# Substitutions in an antibody Fv against a bacterial DUF86 protein

Our target is a bacterial DUF86 domain-containing protein: MREKVKDKGRLEHILQACNDLLASKDKYTFDAVKDDPIIFYGFVKLAEIIGEASYMLTKEFRAKHTEIPWEQMIGLRHVLVHGYYTIKPKQLWNIIEKDIPVLMPQIKQLLDSEKFTEE

We start from this Fv, numbered sequentially along each chain: VH: EVQLVQSGAEVKKPGESLKISCKGSGYDFTESWIGWVRQMPGKGLEWMGIIFVAYSIIRYSPSFQGQVTISADKSITTAYLQWSSLKASDTAMYYCARINIDGNGRAFDLWGQGTLVTVSS VL: DIVMTQTPLSSPVTLGQPASISCRSSQSLVDDDGNTQLSWLQQRPGQPPRLLIYEVSNRASGVPDRFSGSGAGTDFTLKISRVEAEDVGVYYCMQTQYADFTFGGGTKVEIK

Folding the sequences together gives this model.
Amino acid sequence: MREKVKDKGRLEHILQACNDLLASKDKYTFDAVKDDPIIFYGFVKLAEIIGEASYMLTKEFRAKHTEIPWEQMIGLRHVLVHGYYTIKPKQLWNIIEKDIPVLMPQIKQLLDSEKFTEE
Amino acid sequence: EVQLVQSGAEVKKPGESLKISCKGSGYDFTESWIGWVRQMPGKGLEWMGIIFVAYSIIRYSPSFQGQVTISADKSITTAYLQWSSLKASDTAMYYCARINIDGNGRAFDLWGQGTLVTVSS
Amino acid sequence: DIVMTQTPLSSPVTLGQPASISCRSSQSLVDDDGNTQLSWLQQRPGQPPRLLIYEVSNRASGVPDRFSGSGAGTDFTLKISRVEAEDVGVYYCMQTQYADFTFGGGTKVEIK
Repeated sequence: MREKVKDKGRLEHILQACNDLLASKDKYTFDAVKDDPIIFYGFVKLAEIIGEASYMLTKEFRAKHTEIPWEQMIGLRHVLVHGYYTIKPKQLWNIIEKDIPVLMPQIKQLLDSEKFTEE
Repeated sequence: EVQLVQSGAEVKKPGESLKISCKGSGYDFTESWIGWVRQMPGKGLEWMGIIFVAYSIIRYSPSFQGQVTISADKSITTAYLQWSSLKASDTAMYYCARINIDGNGRAFDLWGQGTLVTVSS
Repeated sequence: DIVMTQTPLSSPVTLGQPASISCRSSQSLVDDDGNTQLSWLQQRPGQPPRLLIYEVSNRASGVPDRFSGSGAGTDFTLKISRVEAEDVGVYYCMQTQYADFTFGGGTKVEIK
């Protein structure tokens, strides 16, 4: 359920998942991730967390911060949770390598600077 | 202006290749899902497939899997539909359309003008 | 595949009179948020399709209020309260709940 008072917590979930992805990306080679389904599914789950939290932000908050690719992360989660799409391990690896290092500092800046409301 | 502009009409012979385009403007094309729809002369609409432009993640309709190639070049905000070898039965109008998969209102809310492809000997 | 069945195939109407188009899905179109992913498209002669209604009953931007959508379960209806000359065309329902999206067969609205 989208609620304005939960937007901060959703951003904190995104930031944590970004940190976990980058730490894991530094720990493993692509071949290790490709060849071990448990490691691969860990990467999948972290990307799903980012998309889910992005989806659960209020629309007002997302509209205020259009520099962040909310719909790209939400769309990625849609692909990952539904079995009728196919994503290759290399596609996910490239997304993490290119997009997460950009996303993480953007989220951190929002958490540091944005004024979050309570009822 | 938010729009999808498709490449012009094509007259081809069977066996020739063809690549038609769909260029988006006025919105963030890289965040969009672009679907391709066929309309054979005098017939209804048929969904051919969809691409998530940001990551080039593609789903083909089973009827069109292996018959066409869907692709996108996000640097020039353009999606493509491509045949390696056209058949006379490919004669149809082809539309591209934007869809919002993960928001409220999952619908094809923006349509290209269509590209008429005529394949005859 | 989800089958979308439209009736009637053709709906000749007198100007100013109502038109009603039915669409039935072979299974539920309700998503994880409880929204029903059923839309209506209009295709005027010689033109591309245009979104009229999304999520059963919401009019798209610029669509006149004479167009309304409703539905219960798997049965959906598009109504035009007073048909105008520019409403001539073919109307399609479409499901977007599952990635193999499917259209209804279309209903032609004509002025008689």

Every structure here, and every rise or fall in affinity, is a computational estimate rather than a measurement.

## Round 1: heavy F52I

We begin with heavy F52I, and predicted affinity falls sharply. In the template, our best design so far, this CDR-H2 phenylalanine lies against target Q72 and G75. With isoleucine, no reliable binding pose emerges. Glycine leaves an open patch on a helix, which a flat ring may cover better than a branched side chain.

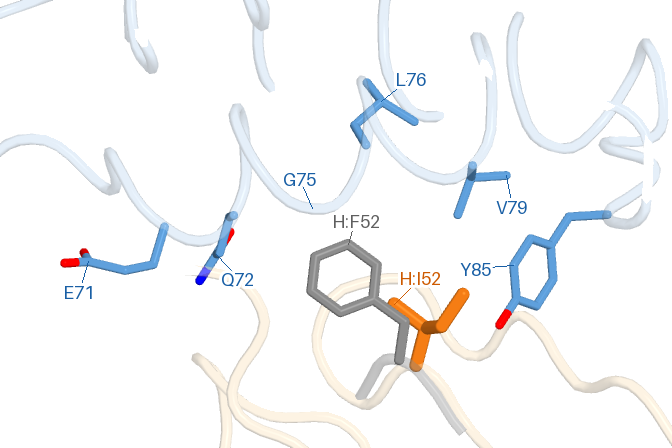
Heavy F52I near target Q72 and G75, with the old side chain gray, the new one orange and target residues blue. Throughout, dashed lines are the polar contacts of just the one model drawn; the text goes by what most predictions agree on, which may be fewer bonds.

## Round 2: heavy Y55H

Heavy Y55H brings a large fall in predicted affinity. This CDR-H2 tyrosine touches target Q72, L76 and I95 and hydrogen-bonds to target D99. The histidine variant cannot be placed with confidence. Presumably its shorter, more polar ring struggles to cover the hydrophobic residues and still reach the aspartate.

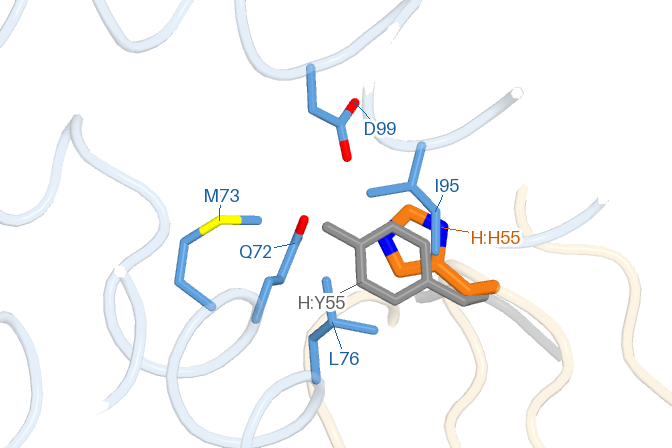
Heavy Y55H, laid onto the template's pose, near target Q72, L76, I95 and D99.

## Round 3: heavy I101F

With heavy I101F, predicted affinity rises substantially. Old and new side chains alike rest against target H78, though an aromatic ring may suit the histidine better. Now look further along CDR-H3: the heavy D102 backbone gains a hydrogen bond to target R62, and heavy N104 both touches and hydrogen-bonds to target K59. The phenylalanine may help seat the whole loop. This variant becomes the template.

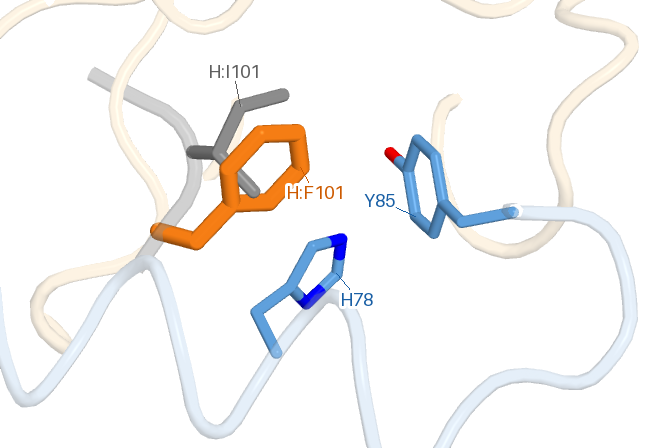
Heavy I101F beside target H78 and Y85.

## Round 4: heavy R59L

Next comes heavy R59L, and predicted affinity falls. The CDR-H2 arginine lies along target Y84 and Y85, hydrogen-bonding to the Y84 backbone. Leucine's side chain cannot make that bond and only grazes target H78, V79, H82 and G83. The pose shifts, and heavy W33 trades target H78 and Y85 for E71 and L76. That suggests the arginine helps hold the Fv in register.

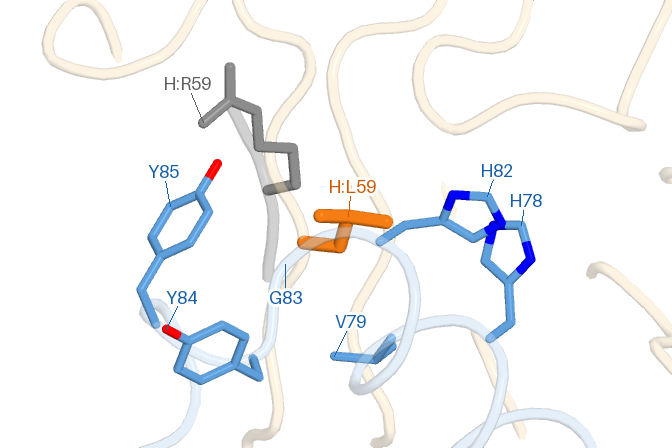
Heavy R59L with target H78, V79 and the stretch from H82 to Y85.

## Round 5: heavy F52L

Heavy F52L makes predicted affinity fall steeply. The ring that covers target Q72 and G75 is gone, and we have no trustworthy pose to inspect. Leucine and isoleucine branch differently, yet both fare badly, so hydrophobicity alone seems insufficient here.

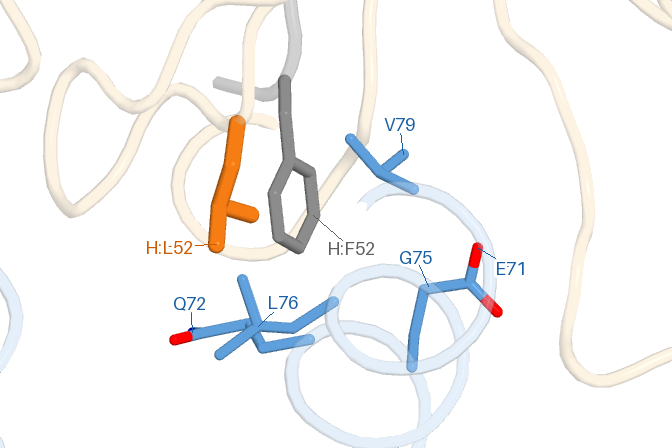
Heavy F52L near target Q72, G75 and L76.

## Round 6: heavy I57V

For heavy I57V, the fall in predicted affinity is large. Valine keeps this CDR-H2 position's contact with target V79 and adds target Y85. Hydrogen bonds appear from heavy T30 to target Q72 and from the heavy Y55 backbone to target Q91, while the heavy D102 backbone loses its bond to target R62. These contacts don't readily explain why one methyl group costs so much.

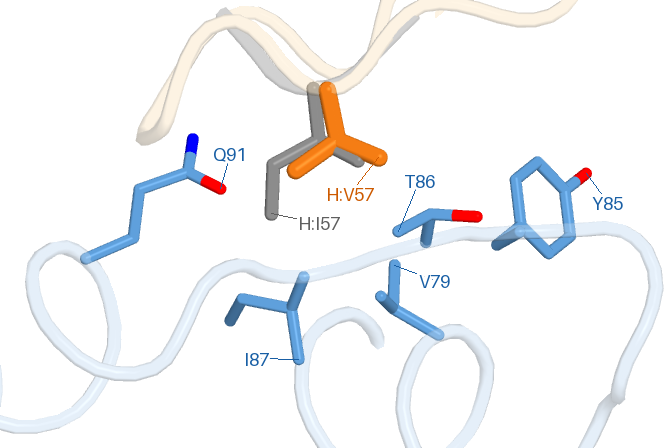
Heavy I57V among target V79, Y85, I87 and Q91.

## Round 7: heavy D102I

Take heavy D102I: predicted affinity falls markedly. The CDR-H3 aspartate sits against target E71, a like charge, so you might expect its removal to help. Isoleucine touches target E71 and I74, but its backbone bonds to E71 instead of target R62, and heavy N104 loses hold of target K59. Disturbing the loop probably outweighs any relief from repulsion.

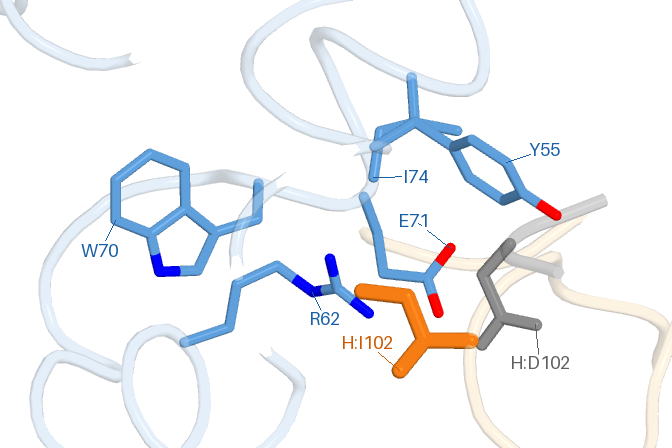
Heavy D102I with target R62, E71 and I74.

## Round 8: heavy W33L

Heavy W33L produces a sharp fall in predicted affinity. The CDR-H1 tryptophan spans target G75, H78, V79 and Y85, whereas leucine finds no lasting contact. Heavy F52 picks up target L76 and V79, but CDR-H3 loses its bonds to target R62 and K59. Leucine seems too small to bridge helix and strand as the broad indole does.

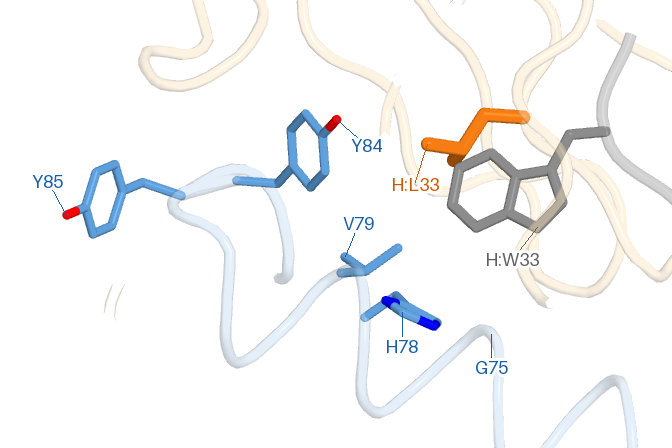
Heavy W33L near target G75, H78, V79 and Y85.

## Round 9: light A99Y

With light A99Y, predicted affinity falls a long way. The CDR-L3 alanine sits against target Y84, while tyrosine meets target H78 and H82 in a shifted pose. Heavy D102 gains a salt bridge to target R62, but heavy W33 leaves target H78 and Y85, and heavy R59 loses its bond to target Y84. The extra bulk likely pushes the heavy chain out of position.

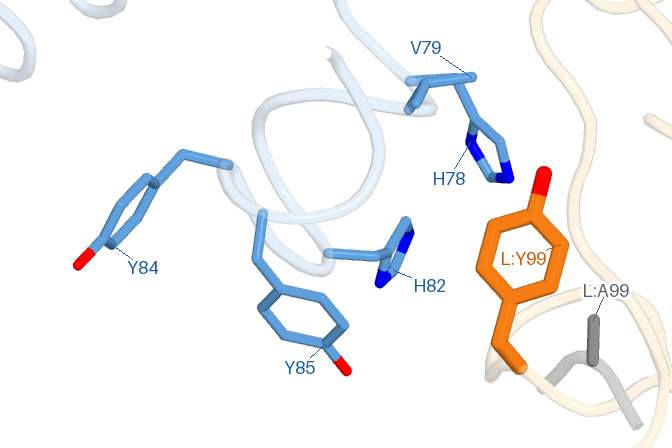
Light A99Y with target H78, H82 and Y84.

## Round 10: heavy Y55V

We turn to heavy Y55V, where predicted affinity falls steeply. In the template, the tyrosine contacts target Q72 and I95 and bonds to target D99. The valine variant yields no dependable pose. Together with the histidine result, this suggests that the site needs tyrosine's reach, and perhaps its hydroxyl.

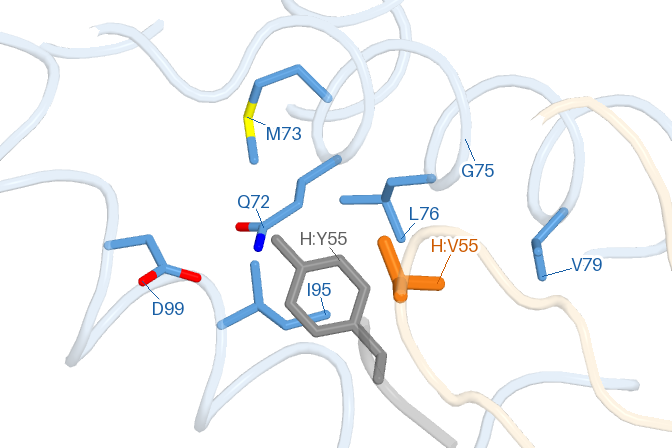
Heavy Y55V near target Q72, I95 and D99.

## Round 11: heavy R106D

Heavy R106D reverses a charge in CDR-H3, and predicted affinity falls greatly. Arginine only brushes target H78, while aspartate hydrogen-bonds to target Y84. Elsewhere, however, heavy N104 loses its bond to target K59, and light D33 its bond to target Y55. The arginine may therefore matter more for organizing the binder's loops than for touching the target.

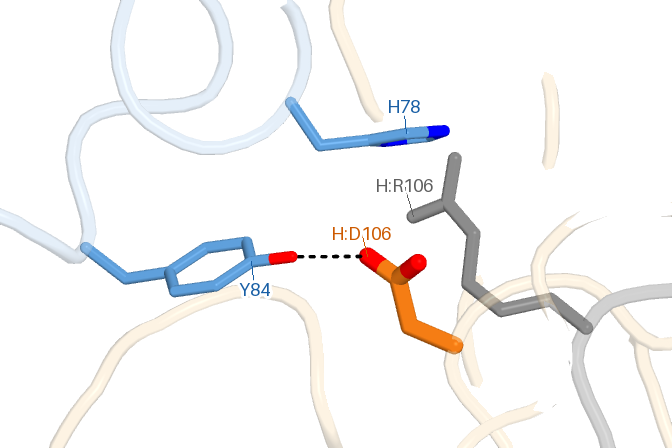
Heavy R106D beside target H78 and Y84.

## Round 12: heavy D102Y

Heavy D102Y gives a large fall in predicted affinity. Tyrosine leans on target E71 and I74 but lacks the aspartate's backbone bond to target R62. Heavy N104 also parts from target K59, and heavy W33 from target G75. Since isoleucine costs the same CDR-H3 bonds, the small, polar aspartate probably supports a loop shape that larger, more hydrophobic residues disturb.

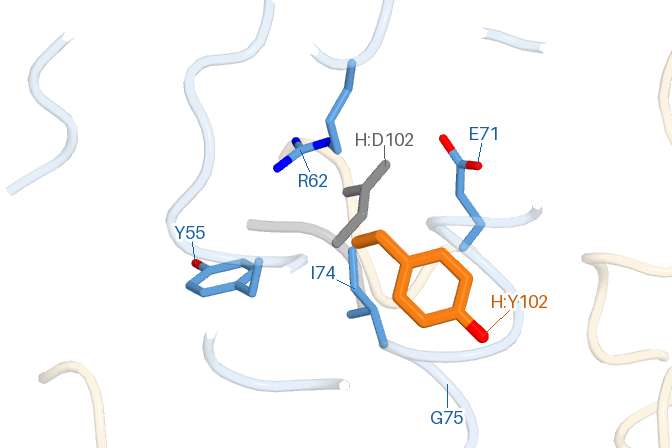
Heavy D102Y with target R62, E71, I74 and G75.

## Round 13: light F101D

After light F101D, predicted affinity falls sharply. Neither residue at this CDR-L3 position keeps in contact with the target. Yet heavy N104 loses target K59, and heavy D102 exchanges its backbone bond to target R62 for a salt bridge. Plausibly, replacing a ring with a charge upsets packing within the Fv that supports CDR-H3.

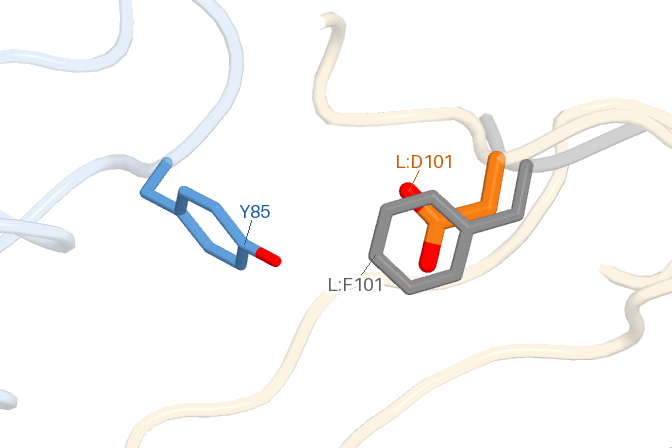
Light F101D with target Y85.

## Round 14: heavy D28N

Now heavy D28N, and predicted affinity rises. Neither aspartate nor asparagine at this CDR-H1 position has a stable target contact, so the contacts offer no explanation. Removing a negative charge might improve longer-range electrostatics, but that is conjecture. The substitution joins heavy I101F in the template.

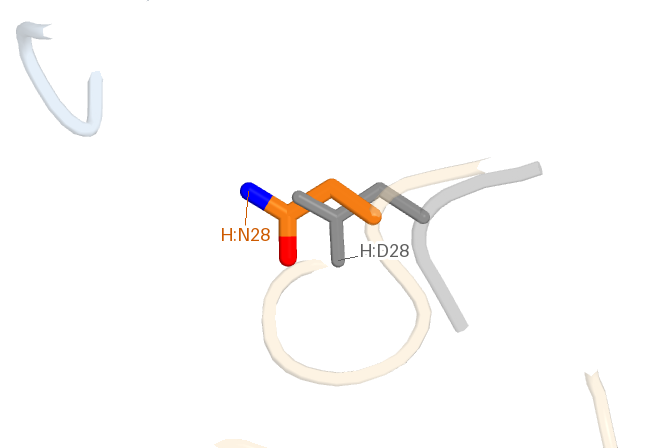
Heavy D28N, with no target residue close enough to be drawn.

## Round 15: heavy E31G

Heavy E31G brings a rise in predicted affinity. The CDR-H1 glutamate touches target P69, E71 and Q72 and bonds to the E71 backbone, but it also places its negative charge near that of E71. Glycine only skims target E71 and Q72. Meanwhile, heavy D102 gains contact with target I74, and heavy Y55 loses its packing against target Q72. Relief from repulsion may be worth more than the contacts given up. We keep this substitution.

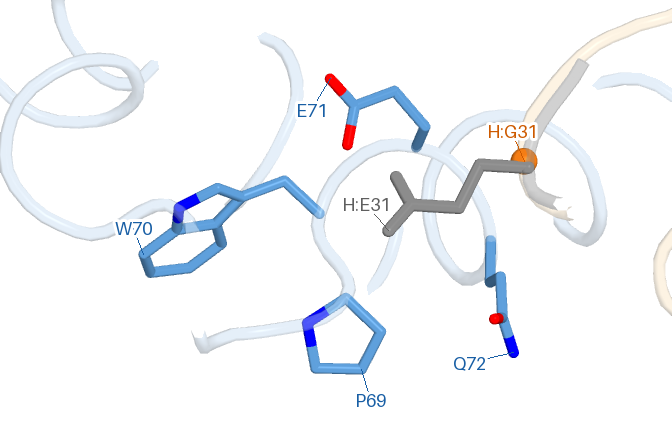
Heavy E31G near target P69, W70, E71 and Q72.

## What this target wants

The best design of the series carries heavy D28N/E31G/I101F, and its predicted affinity is far above that of the start: VH: EVQLVQSGAEVKKPGESLKISCKGSGYNFTGSWIGWVRQMPGKGLEWMGIIFVAYSIIRYSPSFQGQVTISADKSITTAYLQWSSLKASDTAMYYCARINFDGNGRAFDLWGQGTLVTVSS VL: DIVMTQTPLSSPVTLGQPASISCRSSQSLVDDDGNTQLSWLQQRPGQPPRLLIYEVSNRASGVPDRFSGSGAGTDFTLKISRVEAEDVGVYYCMQTQYADFTFGGGTKVEIK

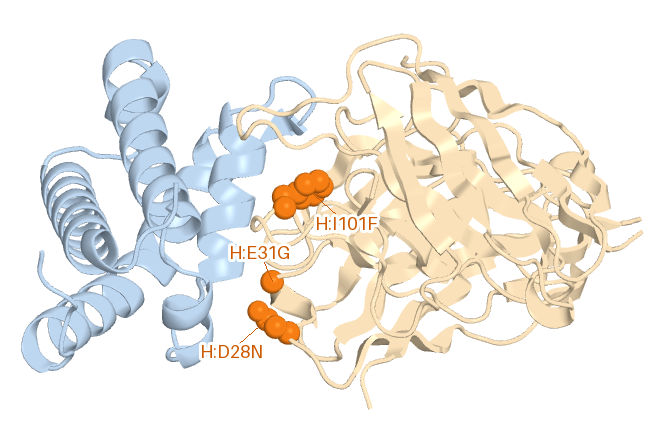
The whole final complex, with the target pale blue, the binder pale orange and side chains that differ from the start as orange spheres.

So what should we take away? The predictions favor aromatic side chains over the target's helical surface from Q72 to V79. Heavy W33 bridges to target Y85, heavy F52 covers target G75, heavy F101 meets target H78, and heavy Y55 reaches target I95 and D99. Every aliphatic alternative at these positions fares much worse, as does histidine at heavy 55.

Around that core, they favor isoleucine at heavy 57 against target V79, arginine at heavy 59 to bond with the target Y84 backbone, and a small residue at light 99. They also favor keeping heavy D102, heavy R106 and light F101, which appear to help CDR-H3 stay bonded to target K59 and R62.

Finally, the predictions prefer neutral residues to acids at heavy 28 and 31, although heavy D102 shows that this preference is local. For predicted affinity, avoid shrinking the aromatic core, adding bulk at light 99, or gaining one new contact at the expense of the CDR-H3 hydrogen bonds.